The target is a bacterial DUF4286 family protein.

Target sequence: MAKYAFIVLTNPVEGKESEYNDWYNRQHIPDVLNVPGFVSAQRFRLADTQMNRDENRAHKYLAIYEIETDDLAGTLKELRARAGTAEIVPSDAIDMKKVATHIFTPVAEKVLASAVSRPRRVA

Starting binder sequence: MTPDEERVLREARKWLRRKGWSDDFTALDIEKTGNKFKIFILLEGKEYVLFANGFKLTRIFMPV

Folding the sequences together gives this model.
């Protein structure tokens, strides 16, 4: 099976951030992971510290999904078909006007710091 | 396209405008189950799903 990273950048509706996070974490993530081919998910909030002062801060939240499938188009079609139904329950707390998504394929294996043969400097 | 489908698309454009969205979408597909519509659209380069009960729009959503 081929591997993919599905990157999703989103925002809560103003005033509904608590509801948005509750829905996303407790309802939405499990619903998406029920779609065949989705193998993991993790959500992140935009950190206060960024590499550059003028960094784009248009999105406050990131979801990273790992997908393993022999048919990415079919997997995404199933995701779309379930979206907004009882299988992937929607929410009014997410700002649908400011969603950005990208799908990437790996060009190398994951490398852990623990697997690097070079000695690290002791802090 | 059926007269009901044409009507629900007209209602969708009105609803989008009222909600502050662009209404300049391309309909990709329309599914009807009972009196409910599920409308797949392309709007400003992104694929959304609209939901309607009869001819009343209720929701816009996309996979996230």
């Amino acid at each position: 099976m081929a591997k993919y990273a599905f990157i999703v950048l989103t925002n809560p509706v103003e005033g509904k951030e608590s509801e948005y996070n509750d829905w996303y974490n407790r309802q939405h993530i499990p619903d998406v992971l029920n779609v065949p081919g989705f193998v993991s998910a993790q959500r992140f909030r935009l950190a206060d510290t960024q590499m550059n002062r003028d960094e784009n801060r248009a999105h406050k939240y990131l979801a990273i999904y790992e997908i393993e499938t022999d048919d990415l188009a079919g997997t995404l079609k199933e995701l779309r078909a379930r979206a907004g139904t009882a299988e992937i329950v929607p929410s009014d707390a997410i700002d649908m006007k400011k969603v950005a998504t990208h799908i990437f394929t790996p060009v190398a294996e994951k490398v852990l710091a623990s697997a690097v043969s070079r000695p690290r400097r002791v802090a | 396209m059926t007269p009901d489908e044409e009507r629900v698309l007209r209602e969708a454009r009105k609803w989008l405008r009222r909600k502050g969205w662009s209404d300049d979408f391309t309909a990709l597909d329309i599914e009807k189950t009972g009196n409910k519509f599920k409308i797949f659209i392309l709007l400003e380069g992104k694929e959304y799903v609209l939901f309607a009960n009869g001819f009343k729009l209720t929701r816009i959503f996309m996979p996230v």

All structures and binding changes described here were computed predictions, and none was measured.

## Trial 1: M62F and V64I

Both edits fell in the binder's C-terminal tail. M62 lay against target M96 and V99. V64 nestled among target V8, T10, Y24, H28, I94 and V99, its backbone hydrogen-bonded to target Y24 and Y65.

At first pass, the pair seemed to hurt predicted binding badly, and the starting binder remained the working design. F62 traded target M96 for T101. I64 kept side-chain contact only with target V8 and V99, and its backbone bonded to H28 and Y65. The larger residues may have unseated the tail, but neither could be blamed individually.

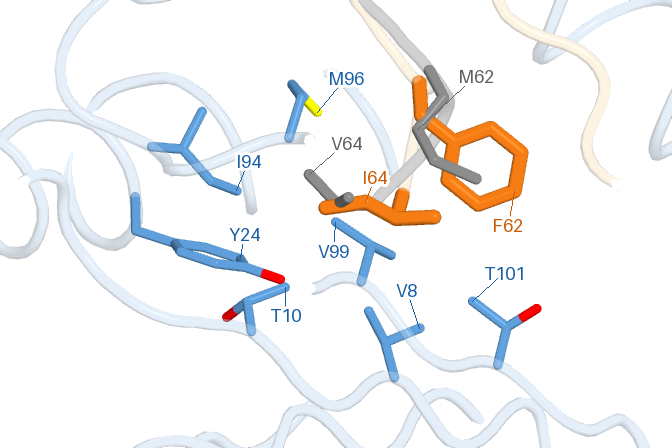
V64I and M62F near target V8, Y24, M96 and V99, with old side chains gray, new ones orange and target residues blue. In every panel, a dashed line is a polar contact in that particular model; the text follows the consensus of the predictions, so the two can differ.

## Trial 2: F61H

F61, on the binder's fourth strand, touched target W23, A83, G84, P90 and M96.

With histidine there, engagement with the target was predicted to be severely impaired, and the edit was dropped. No reliable bound arrangement emerged. A smaller, polar ring was probably a poor substitute in such nonpolar surroundings.

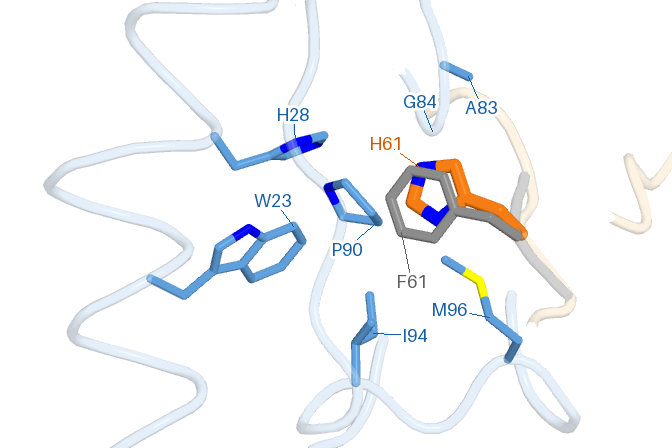
F61H with target W23, A83, G84, P90 and M96.

## Trial 3: K46N

K46, on the binder's third strand, donated a hydrogen bond to the backbone of target V99.

Once K46N was in the sequence, expected affinity was about the same, so the working design kept lysine. N46 only grazed target V99, while contacts shifted elsewhere: binder F40 reached target R80, for example, and binder V64 left target T10, Y24 and H28. The lysine's bond appeared dispensable.

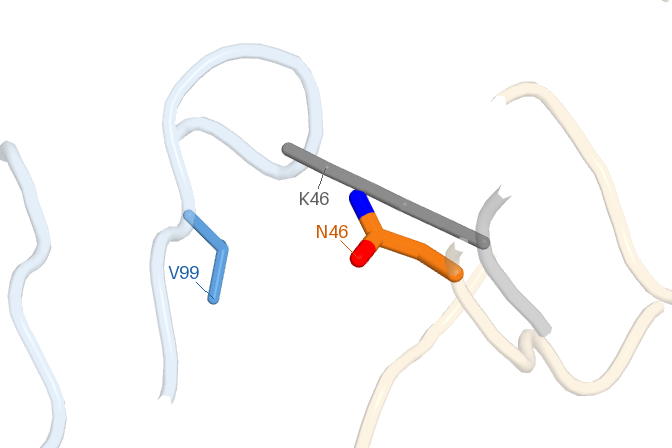
K46N beside target V99.

## Trial 4: K19Q and R59Q

K19, in the binder's helix, hydrogen-bonded through its backbone to target K97. R59, on the fourth strand, rested on target P90 and formed a salt bridge with D92.

The pair appeared to help predicted binding and entered the working design. Q19 kept the backbone bond. Q59 stayed against target P90 but exchanged the salt bridge for a hydrogen bond to the S91 backbone. Binder K38 and F51 also reached target A83, and binder F40 reached target A81. Removing a positive charge near target K97 may have helped, but the credit could not be divided between the edits.

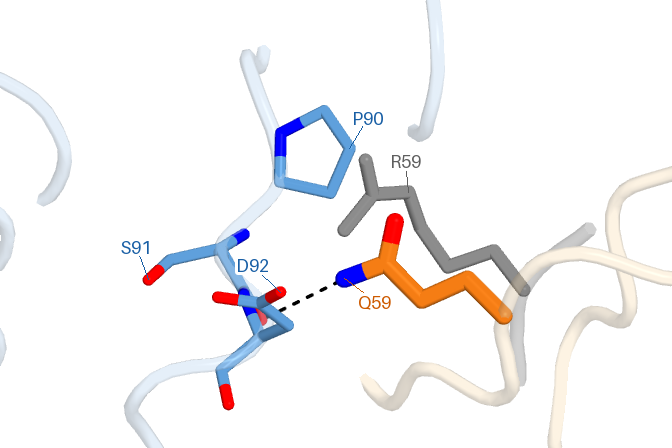
R59Q with target P90, S91 and D92.

## Trial 5: E47Y

E47, on the binder's third strand, lay along the helical target residue R80 and formed a salt bridge with it.

When the binder took on E47Y, its modelled engagement was greatly weakened, and the edit was discarded. Y47 still touched target R80, but the salt bridge was gone. Contact alone apparently could not replace a complementary charge.

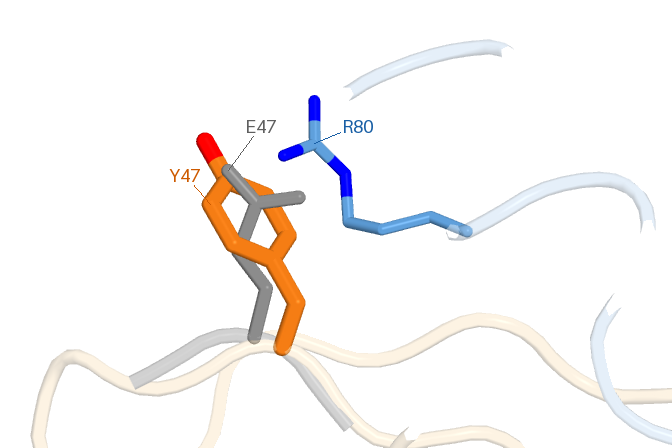
E47Y beside target R80.

## Trial 6: E47Y and Q59R

This trial again replaced binder E47, the charge partner of target R80. It also restored arginine in place of binder Q59, which touched target P90 and bonded to the S91 backbone.

With both edits in place, predicted affinity was lower, and neither was kept. Y47 again lacked a salt bridge, R59 regained its own with target D92, and binder F51 lost target P90. The decline was milder than with E47Y alone, so arginine may have partly compensated. That was a reason not to assume that R59Q had driven the gain in trial 4.

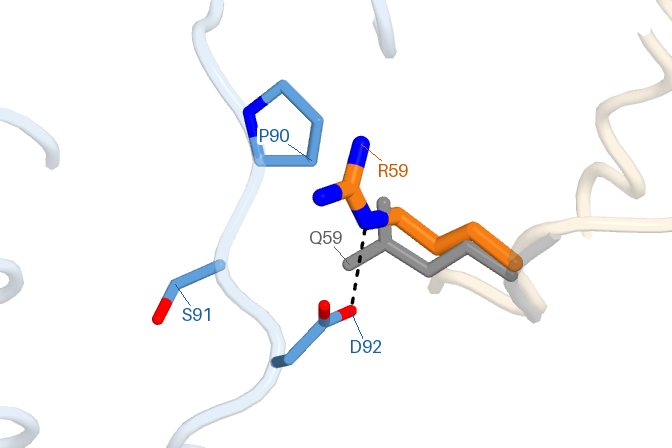
Q59R with target P90, S91 and D92.

## Trial 7: Y48F

Y48, on the binder's third strand, made only glancing contact with target M96.

Y48F seemed to improve predicted binding and was carried forward. F48 settled against target M96, although binder F40 lost target A81. Removing the hydroxyl probably let the ring sit more comfortably against the nonpolar methionine.

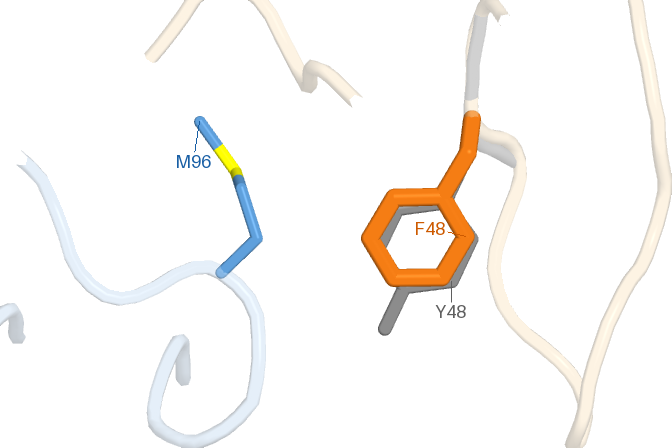
Y48F beside target M96.

## Trial 8: A27V

A27, on the binder's first strand, had no persistent contact with the target.

With valine substituted, engagement was predicted to be preserved, and the working design stayed as it was. V27 made no lasting contact either, so its extra bulk probably had little bearing on the interface.

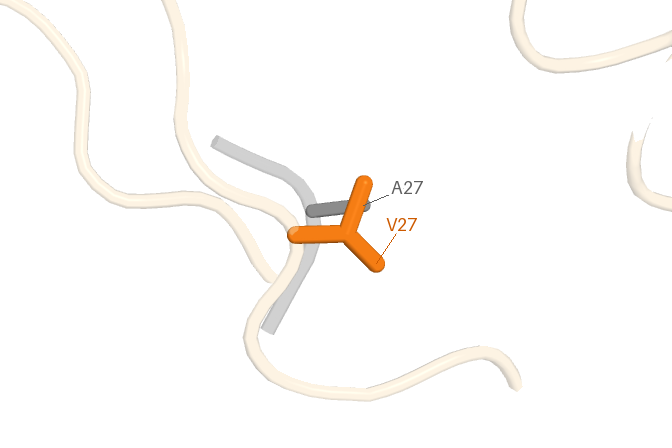
A27V, with no target residue close enough to be drawn.

## Trial 9: K46E

This edit reversed the charge of binder K46, the hydrogen-bond donor to the backbone of target V99.

Once K46E was present, computed affinity fell, and lysine was retained. E46 had no lasting target contact, and binder F48 came away from target M96. Asparagine had given up the same bond without an evident penalty, so the likelier culprit was the negative charge or the disturbance to F48.

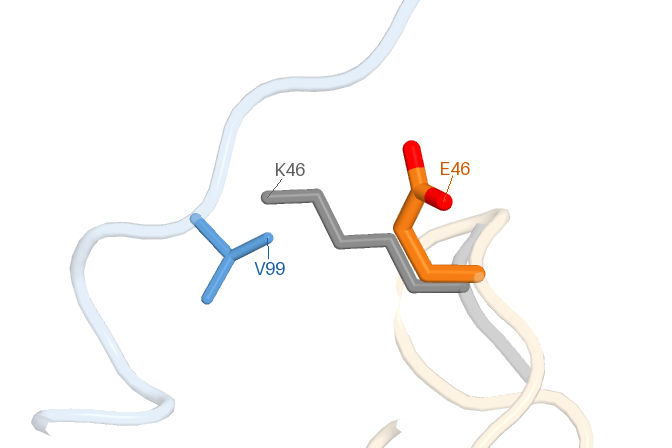
K46E beside target V99.

## Trial 10: E44Q

E44 sat in a binder loop and made no sustained contact with the target.

E44Q looked neutral for predicted binding and was not adopted. Q44 also stayed clear of the target, while binder F40 regained target A81. The charge at this position seemed to matter little.

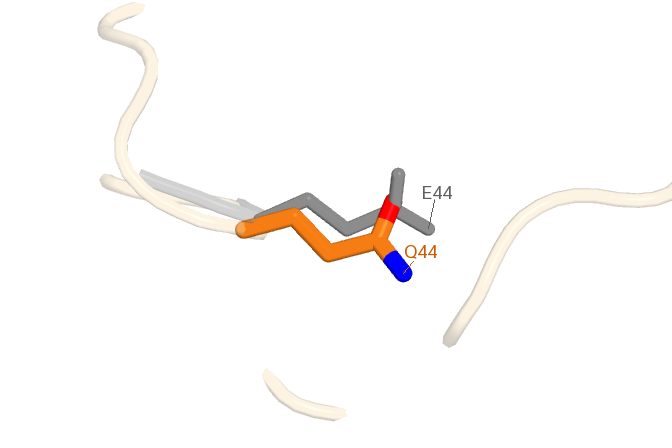
E44Q, with no target residue near enough to be shown.

## Trial 11: W21M and Q59Y

W21, in the loop after the binder's helix, leaned against target M96 and K97. Binder Q59 touched target P90 and bonded to the S91 backbone.

When the binder took on both edits, its expected engagement was sharply impaired, and they were set aside. M21 retained only target K97, and Y59 only P90. Binder Q19 lost its bond to target K97, and binder V64 left target V99, despite new contacts from binder I60, F61 and M62. Losing either the broad tryptophan ring or the glutamine's hydrogen bond could have mattered.

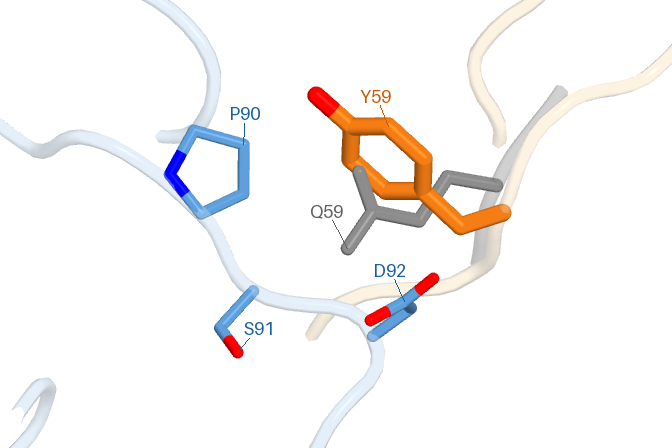
Q59Y with target P90, S91 and D92.

## Trial 12: E47Q and F51Q

Both edits lay on the binder's third strand. E47 paired with target R80, and F51 covered target A83, G84 and P90.

With these glutamines in the sequence, predicted affinity was far lower, and both were rejected. The binder could not be placed on the target with confidence. A charge pair and an aromatic contact had been removed together, so their separate costs were unknown.

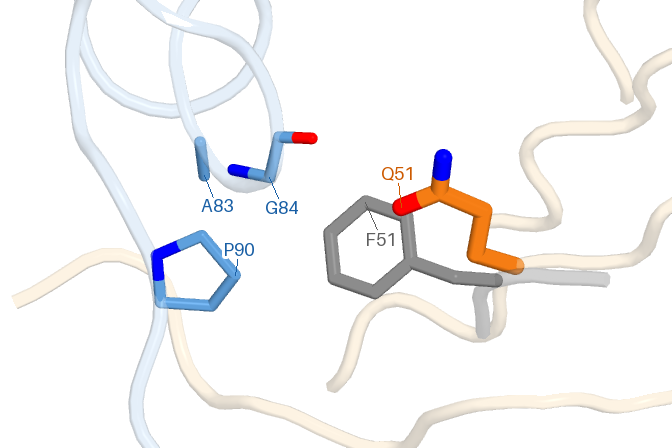
F51Q with target A83, G84 and P90.

## Trial 13: F51V

Here binder F51 alone was changed, replacing the ring that lay over the target loop at A83, G84 and P90.

F51V appeared very damaging to predicted binding and was not kept. Again there was no dependable bound structure. Valine was nonpolar but probably too short to cover the same surface.

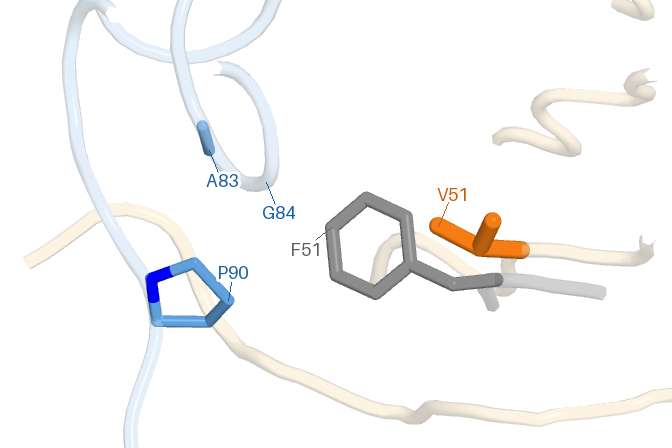
F51V with target A83, G84 and P90.

## Trial 14: F51Y

This edit added a hydroxyl to binder F51, whose ring met target A83, G84 and P90.

With tyrosine there, modelled engagement was much poorer, so phenylalanine stayed. Y51 touched target A83 and G84 and hydrogen-bonded to their backbones, but it lost P90, and binder P63 lost target R80. Accommodating the hydroxyl may have displaced the ring. Together with the valine result, this suggested a site closely matched to phenylalanine.

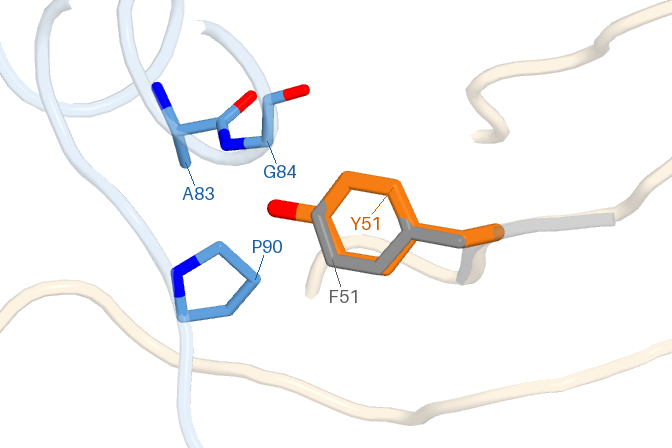
F51Y with target A83, G84 and P90.

## Trial 15: I60W

I60, on the binder's fourth strand, only brushed target M96.

Once I60W was introduced, expected affinity dropped steeply, and the edit was abandoned. No trustworthy complex was predicted, leaving no contacts to explain the result. The large ring may have crowded the interface or disturbed the strand carrying binder F61.

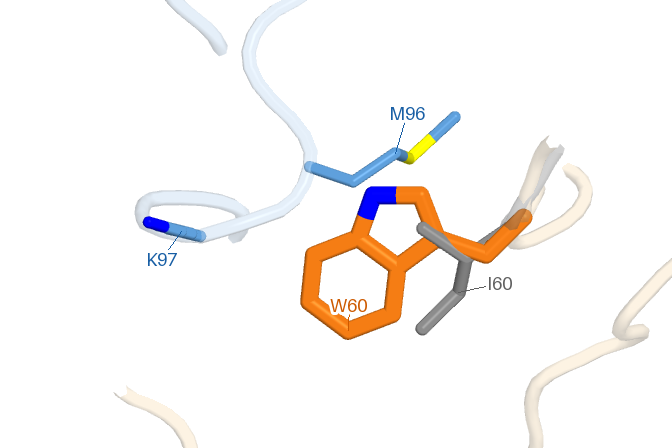
I60W near target M96 and K97.

## Trial 16: K38R

K38, on the binder's second strand, hydrogen-bonded to the backbones of target A81 and A83, where a target helix gave way to a loop.

K38R seemed to strengthen predicted binding and joined the working design. R38 kept those bonds and also lay against target G84. Binder F40 regained target A81, while binder Q59 left target P90. Arginine's broad, flat, positively charged group probably suited the exposed carbonyls at the helix end.

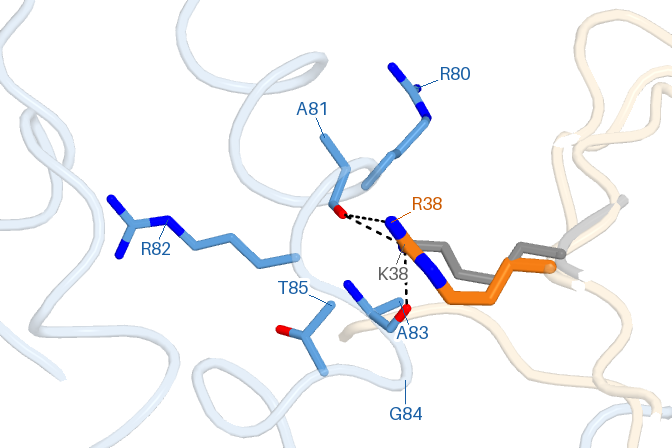
K38R with target R80, A81, A83 and G84.

## The final design

The best design carried K19Q, K38R, Y48F and R59Q. It was predicted to bind far better than the starting binder, with a confidently modelled interface.

Final binder sequence: MTPDEERVLREARKWLRRQGWSDDFTALDIEKTGNKFRIFILLEGKEFVLFANGFKLTQIFMPV

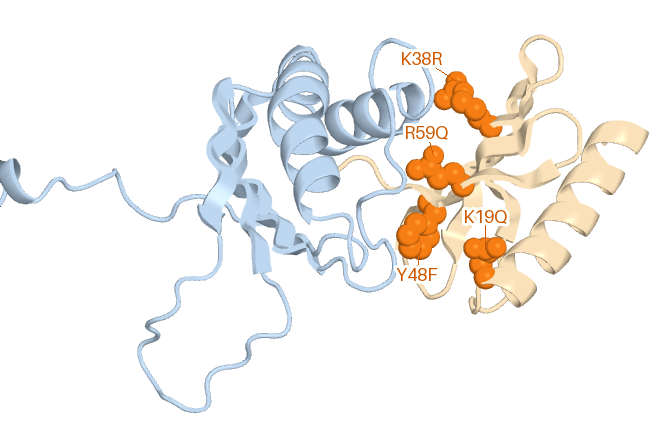
The whole final complex, with the target pale blue, the binder pale orange and side chains that differ from the start as orange spheres.

## What this target wants

The predictions favored a nonpolar core of binder phenylalanines: F51 over target A83, G84 and P90, F61 against target W23, A83, P90 and M96, and F48 against target M96. Around it, they favored an acidic residue at binder position 47 facing target R80, and arginine at binder position 38 meeting the target backbone at A81 and A83.

Binder Q19 and Q59 were favored as a pair. Binder W21, beside target M96 and K97, and the M62, P63 and V64 tail, which ended against target V8 and V99, looked worth preserving, although none was tested alone. Binder positions 27 and 44 tolerated the substitutions tried, and position 46 tolerated asparagine.

The predictions argued against shrinking F51, adding polarity at binder positions 51 or 61, replacing E47 with tyrosine, putting a negative charge at 46, introducing tryptophan at 60, or enlarging 62 and 64 together.